The target is a protein from Alphaproteobacteria that contains a bacteriophage CI repressor N-terminal domain.

Target sequence: MVKRDISASNSSSTIVTIDDLAAHFGVSRSTVKNWYHRDGVIRPCIAIGNVVRFDLAECEQRLLARSRKSHKSAE

Its site is mostly helical, with a few adjoining loop residues. The aromatic H24, F25 and W35 and the aliphatic V27, L63 and L64 of the target lie among polar side chains such as S28, T31 and E60. The binder is a nanobody, numbered sequentially along its chain rather than by an antibody scheme.

Starting design: QVQLQESGGGLVQPGGSLRLSCAASGSIISKYNNGWYRQDPGKGRELVALINSGGSIYYAGSVKGRFTISRDNAKNTVYLEMSSLKPEDTAVYYCNAYRFSDGGGLNVFWGQGTQVTVSS

Computed backbone of the complex, before any changes:
Amino acid sequence: MVKRDISASNSSSTIVTIDDLAAHFGVSRSTVKNWYHRDGVIRPCIAIGNVVRFDLAECEQRLLARSRKSHKSAE
Amino acid sequence: QVQLQESGGGLVQPGGSLRLSCAASGSIISKYNNGWYRQDPGKGRELVALINSGGSIYYAGSVKGRFTISRDNAKNTVYLEMSSLKPEDTAVYYCNAYRFSDGGGLNVFWGQGTQVTVSS
Repeated sequence: MVKRDISASNSSSTIVTIDDLAAHFGVSRSTVKNWYHRDGVIRPCIAIGNVVRFDLAECEQRLLARSRKSHKSAE
Repeated sequence: QVQLQESGGGLVQPGGSLRLSCAASGSIISKYNNGWYRQDPGKGRELVALINSGGSIYYAGSVKGRFTISRDNAKNTVYLEMSSLKPEDTAVYYCNAYRFSDGGGLNVFWGQGTQVTVSS
């Protein structure tokens, strides 16, 4: 379905929903909600009422940075 | 366990091209999200390009239109084709492979890096 990259409607490159993050990272919605609400490791770039959106690249970077301390790369 | 080895870095003139390779062993690379990152000394790693396990692609704004990420499943290798290179693209380039478990735990493997230098 995607011809190239997924584009956001704003100047941000990729603005996504909780469902989109879950699909992208291969986790449940509950896991994404825990990252947002319980852990505070990701944060939305848009949060107006029930509308919550995230920057995909920011979320990816935050998730990898947090895990760096608790998980060493295998080489 | 996944082992990753970058190659293809080097010295190139501004406007030149390079193709970086990230060869994986120990597992099928397409089961993972794969990214290319770059790092200047004293700075954090910057995401350059990402291809997730489903094949969706992201590029940083600074490289969009000049760099292309791709994955060759038969060779178990991820590539970064870089064109129209600029001095500011000078950095150590790293590839990774990562996957989240159902509980949100992260499994990540990094390569050792390959130097790209763009200088006249």

Every structure and binding change described here is a computational prediction, not an observation.

At the start, the binder's CDR3 lays Y98, F100 and L106 against the target's nonpolar side chains. Y98 and framework Y37 both hydrogen-bond to target E60, while L50 and N52 in CDR2 meet target H24. Each variant is made from the best design so far and compared with it, and its changes are kept only if it does better.

The change V108→L, in CDR3, is predicted to make a better binder. Valine only grazes target L64 and H71, whereas leucine packs against L64. One extra carbon plausibly lets the side chain reach this nonpolar partner. The pose shifts and binder Y37 loses its own packing on L64, but the change is carried forward.

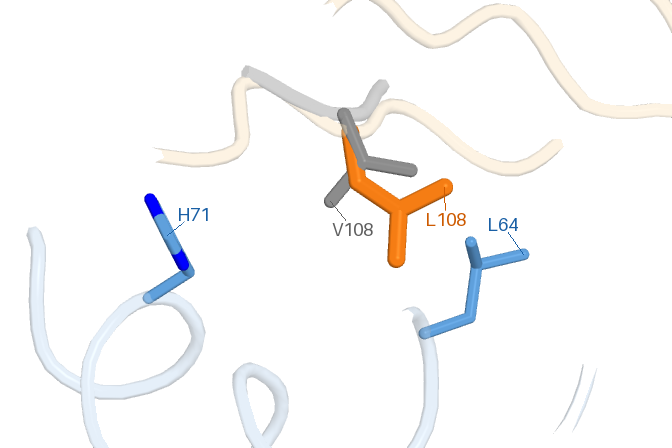
V108→L beside target L64 and H71, with the old side chain in gray, the new one in orange and target residues in blue. Throughout, dashed lines are the polar contacts of just the one model drawn; the text goes by what most predictions agree on, which may be fewer bonds.

The predicted effect of N96→Q, also in CDR3, is that binding gets much weaker. Asparagine makes only slight contact with target E60 and L64, and with glutamine the complex has no reliable pose. The amide is the same, so its longer reach may crowd the region where binder Y37 and Y98 hold E60.

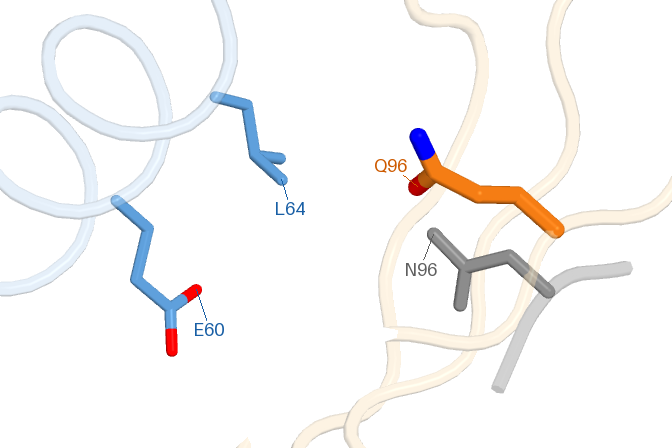
N96→Q beside target E60 and L64.

L108→F pushes predicted binding sharply downward. Leucine packs on target L64, but with phenylalanine no dependable arrangement emerges. Both are hydrophobic, which suggests that shape is the difficulty: a rigid, flat ring may not fit where a branched chain does.

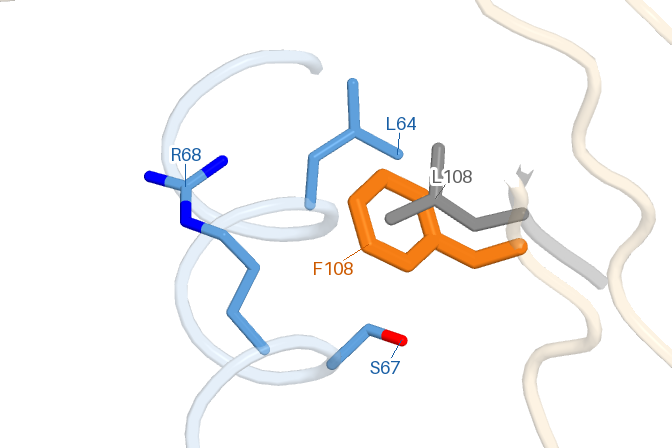
L108→F beside target L64, S67 and R68.

Against the best design so far, the F100→Y variant loses heavily on predicted affinity. This CDR3 phenylalanine sits among target F25, V27, W35 and L63, and the tyrosine version cannot be placed with confidence. The only addition is a hydroxyl, which would probably have to shed water and find room in a nonpolar pocket.

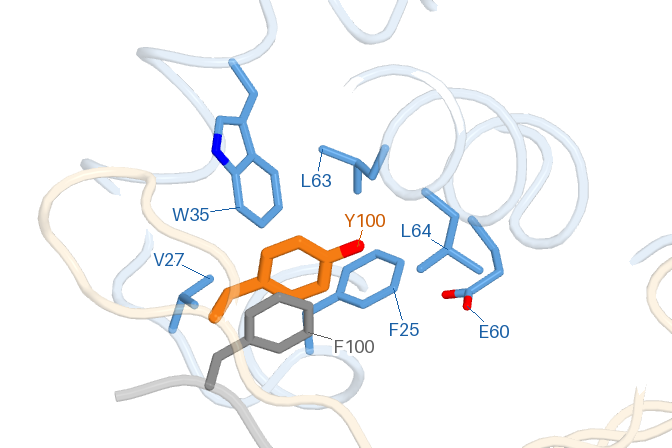
F100→Y among target F25, V27, W35 and L63.

With Y98→W in CDR3, the nanobody is expected to bind far worse. Tyrosine does two jobs here, packing on target F25, E60 and L64 and hydrogen-bonding to E60. The tryptophan variant has no settled pose. Its indole can donate a hydrogen bond, but from a different position on a larger ring, so it is unlikely to do both jobs in the same space.

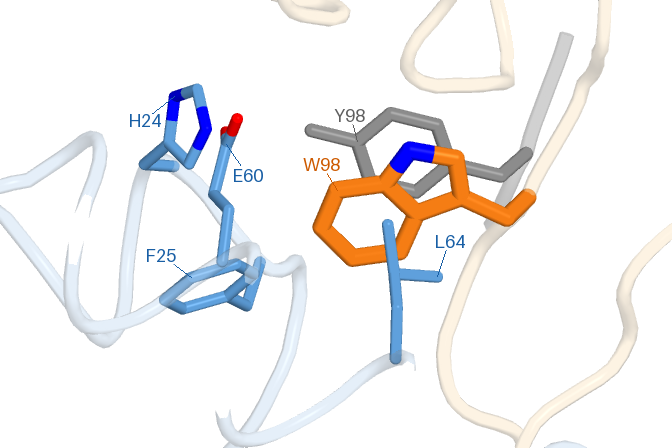
Y98→W beside target F25, E60 and L64.

Together, K31→I in CDR1, S53→T in CDR2 and L108→A in CDR3 are predicted to make a worse binder. Positions 31 and 53 have no lasting contact with the target before or after, while alanine gives up leucine's packing on target L64. In the shifted pose, binder Y37 regains L64 and framework L47 packs on target E60. The shortened side chain at 108 is a plausible cause of the loss, though it is not tested alone.

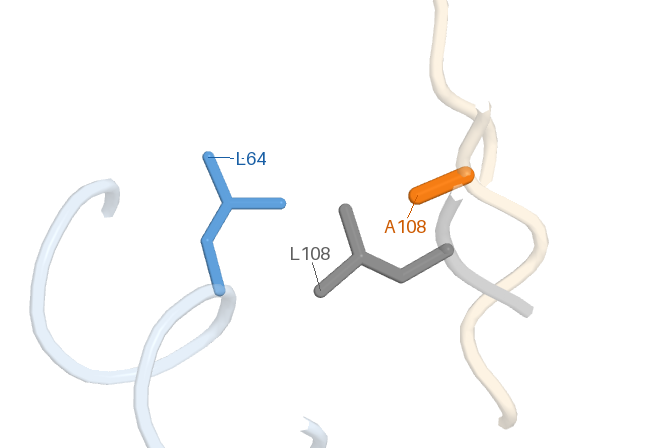
L108→A beside target L64.

The likely effect of three CDR3 changes, N96→F, G104→M and L106→F, is a large loss of predicted binding. Beforehand, N96 brushes target E60 and L64, G104 brushes target T31, W35 and R66, and L106 packs on target L64 and S67. Afterward, the pose is too uncertain to read. All three add bulk close to the target, so crowding is possible, but no single change can be blamed.

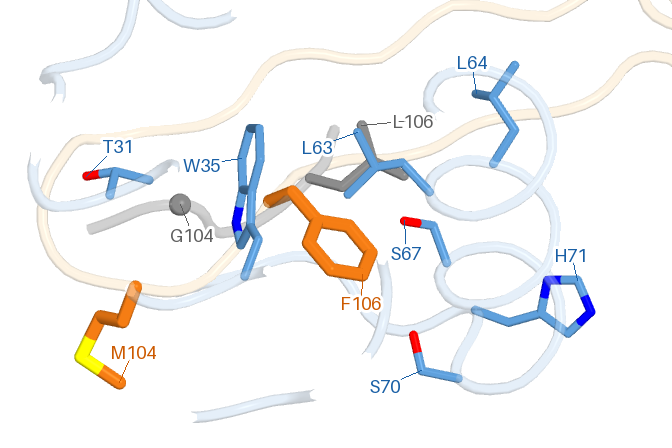
L106→F and G104→M near target T31, W35, L64 and S67.

F100→L leaves predicted binding about where it is. Leucine keeps the packing on target F25 and W35 but loses V27 and L63. The pose shifts, and binder D102 now packs on V27 and hydrogen-bonds to the side chain and backbone of target S28, which may offset the loss. Set beside the tyrosine result, this suggests that the pocket needs a nonpolar occupant more than an aromatic one. F100 stays.

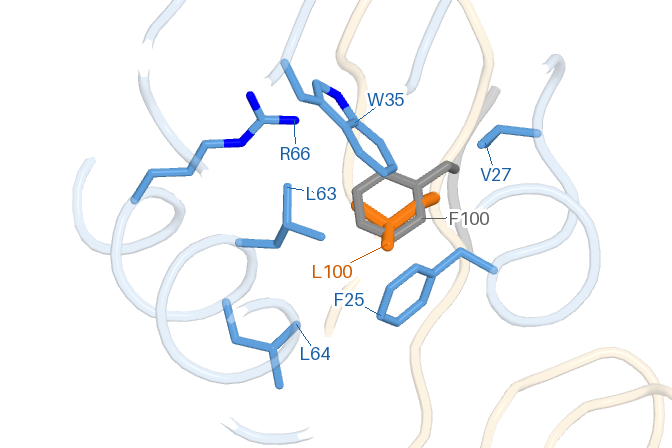
F100→L among target F25, V27, W35 and L63.

Against the best design so far, the variant with S56→G in CDR2 and G105→I and L106→I in CDR3 falls far behind on predicted affinity. Neither S56 nor G105 holds a steady target contact, whereas L106 rests on target L64 and S67. The variant finds no convincing pose. Two adjacent isoleucines, each branched next to the backbone, might distort the loop, although their effects cannot be separated from that of the new glycine.

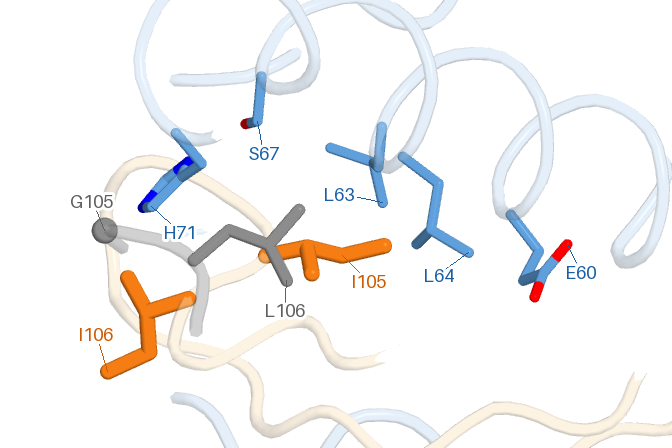
G105→I and L106→I near target L63, L64 and S67, with the variant laid onto the earlier design's pose.

With F100→V, L106→A and L108→Y, all in CDR3, the nanobody is expected to bind much worse. The original residues cover the target's nonpolar surface from F25 and W35 to L63 and L64, and no trustworthy pose survives their replacement. Two side chains shrink, presumably leaving gaps, and the third becomes a ring at a position where phenylalanine already fares badly. Any of them could contribute.

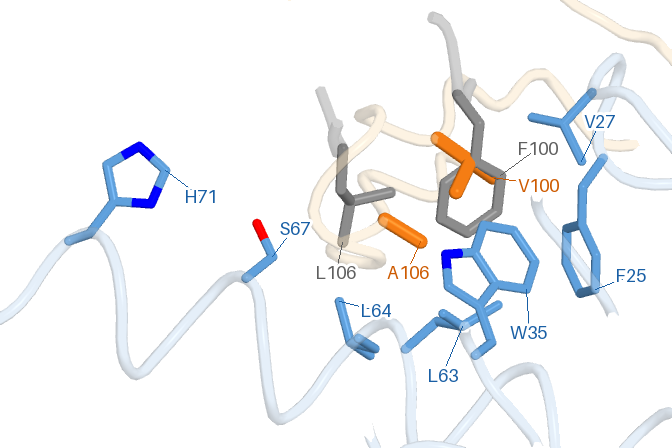
F100→V and L106→A near target F25, W35, L63 and L64.

The combination of N52→F and I57→N in CDR2 with G104→I in CDR3 is predicted to make a worse binder. N52 packs on target H24 and hydrogen-bonds to its backbone, I57 has no regular target contact, and G104 only skims the surface. The variant's placement is uncertain. Phenylalanine cannot make asparagine's side-chain hydrogen bond, which is one possible reason among three changes.

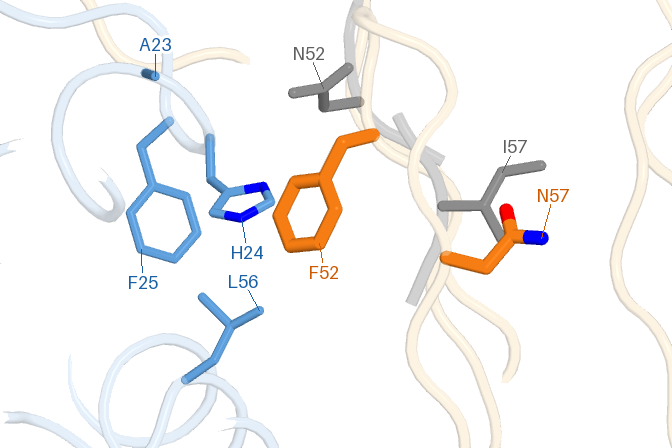
N52→F and I57→N near target A23, H24 and F25.

The computed effect of N33→R, in CDR1, is that binding gets far weaker. Asparagine lies at the edge of contact with target H24 and F25, and arginine yields no reliable complex. A long, charged side chain may be hard to accommodate against these rings, even with the acidic target E60 nearby.

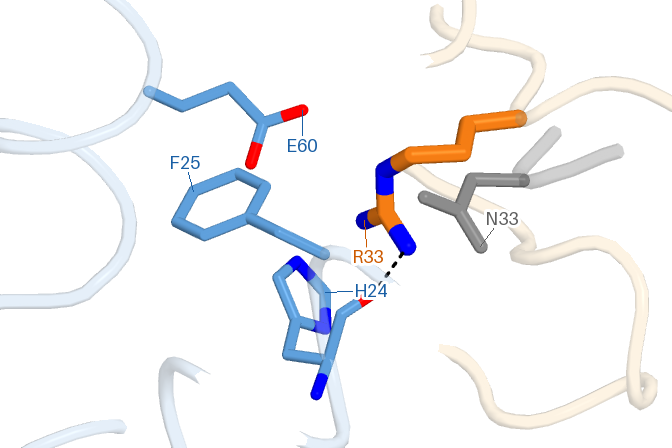
N33→R beside target H24, F25 and E60.

N33→L pushes predicted binding strongly upward. Where asparagine scarcely reaches target H24 and F25, leucine packs against both. The two side chains are similar in size, so the gain probably comes from putting hydrocarbon against the rings in place of an amide that is costly to bury. Arginine's poor showing fits the same reading. L33 is carried forward.

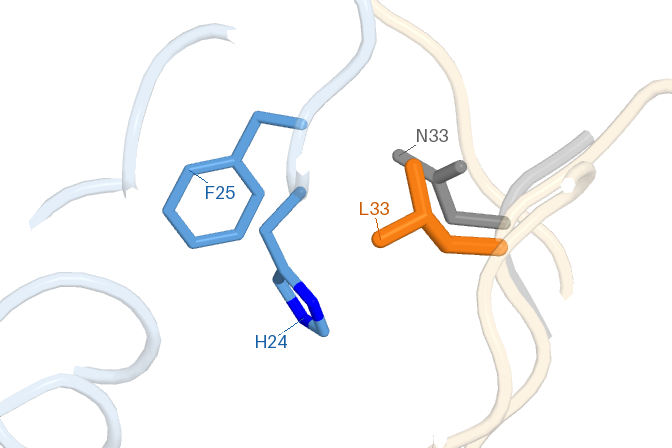
N33→L beside target H24 and F25.

Against the best design so far, the variant with L50→N and S53→P in CDR2 and S101→F in CDR3 wins on predicted affinity. Position 50 trades packing on target H24 for a hydrogen bond to it. Position 53 still has no steady contact, and position 101 still only grazes target V27.

As the pose shifts, binder N52 gains a hydrogen bond to the backbone of target A23, binder L47 packs on target E60, and D102 takes over from F100 in packing on V27. The new polar contacts suit a histidine at the end of a helix, but the credit cannot be assigned to one change. All three are carried forward.

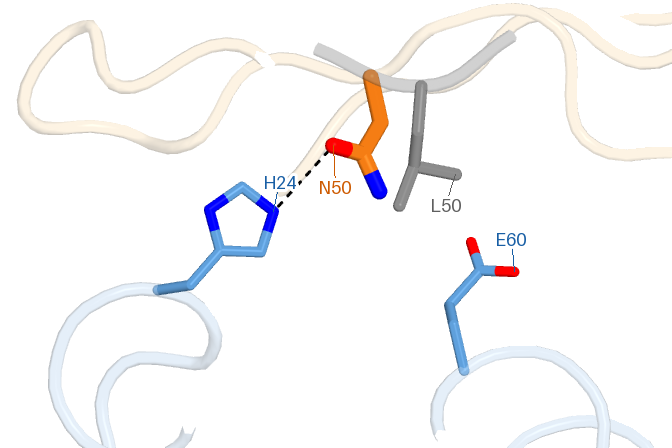
L50→N beside target H24 and E60.

With S56→N, in CDR2, the nanobody is expected to bind about the same. In the current pose, serine hydrogen-bonds to target H24, while asparagine makes only a glancing contact as the pose shifts again. That bond seems to be worth little, perhaps because binder N50 and N52 already engage the same residue. S56 stays.

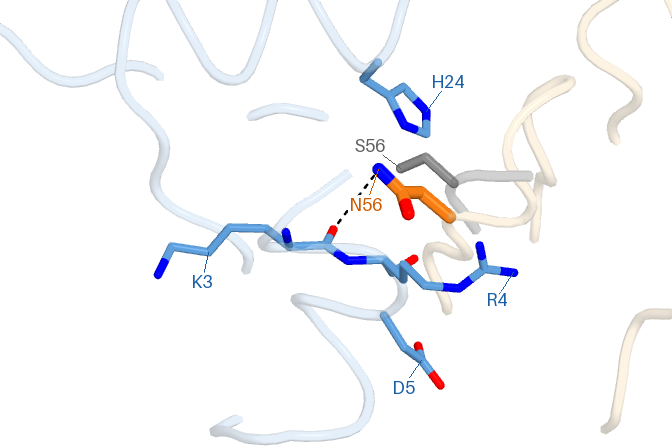
S56→N near target H24, K3, R4 and D5.

The change F101→D, in CDR3, is predicted to make a worse binder. Phenylalanine hardly touches target V27 and aspartate has no steady contact, so the more telling differences are next door. In the shifted pose, binder D102 loses its packing on V27 and both hydrogen bonds to target S28. Binder N50 gains a hydrogen bond to target E60 and F100 returns to V27, evidently without compensating. Position 101 may act through the loop's shape, which two adjacent negative charges could disturb.

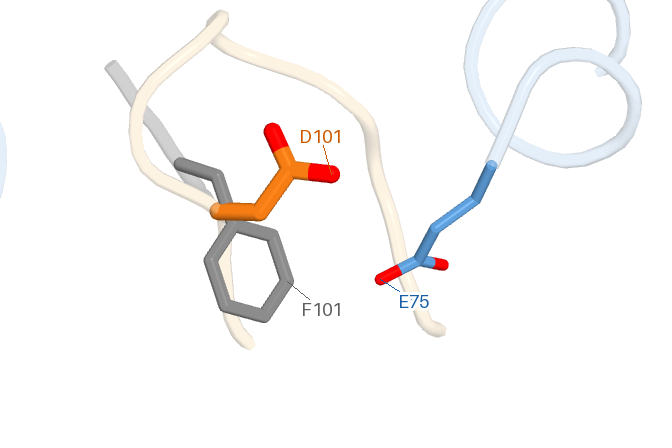
F101→D, shown with target E75.

The likely effect of Y59→S in CDR2, with Y98→Q and D102→S in CDR3, is that predicted binding gets much weaker. Y59 only brushes target T14, but Y98 ties together target F25, E60 and L64, and D102 hydrogen-bonds to target S28 and T31. No pose can be assigned with confidence. Glutamine lacks the ring and serine lacks the carboxylate, so two anchors are probably weakened at once.

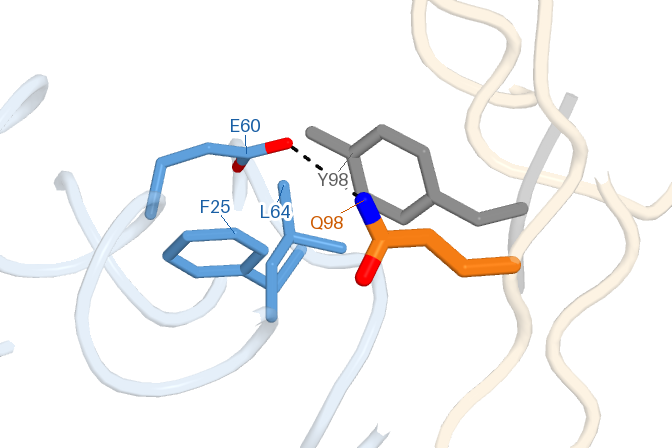
Y98→Q beside target F25, E60 and L64.

The best design overall carries N33→L, L50→N, S53→P, S101→F and V108→L. It is predicted to bind far better than the starting design, and its interface is modelled with confidence.

Final design: QVQLQESGGGLVQPGGSLRLSCAASGSIISKYLNGWYRQDPGKGRELVANINPGGSIYYAGSVKGRFTISRDNAKNTVYLEMSSLKPEDTAVYYCNAYRFFDGGGLNLFWGQGTQVTVSS

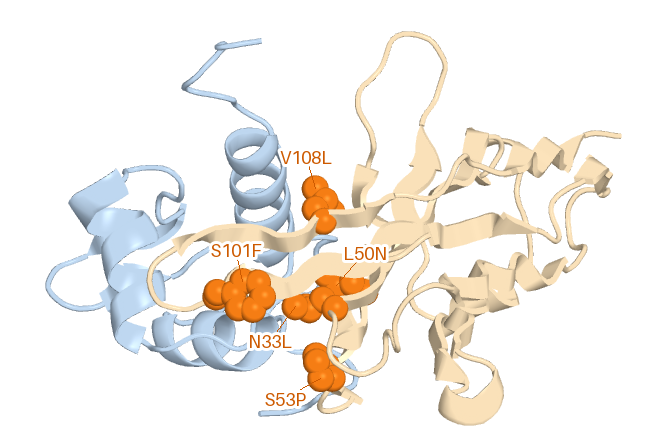
The final complex, with the target in pale blue, the binder in pale orange and the side chains that differ from the start as orange spheres.

For this target, the predictions favor closely fitted nonpolar side chains bordered by hydrogen bonds. The clearest predicted gain comes from leucine at binder position 33, against target H24 and F25. Leucine also suits 108, which joins L106 on target L64. Position 100 needs a nonpolar residue against target F25 and W35, and phenylalanine and leucine serve about equally. Tyrosine at 98 supplies both packing and a hydrogen bond to target E60, alongside Y37, while binder L47 and Y58 cover target A57.

On the polar border, the favored design has asparagines at 50 and 52 for target H24 and the A23 backbone, and aspartate at 102 for target S28 and T31, though none of these is tested alone. The predictions argue against arginine at 33, glutamine at 96, tryptophan at 98, a hydroxyl on the ring at 100, aspartate at 101 and an aromatic ring at 108. Where the fit is already close, added bulk tends to cost more than it gains.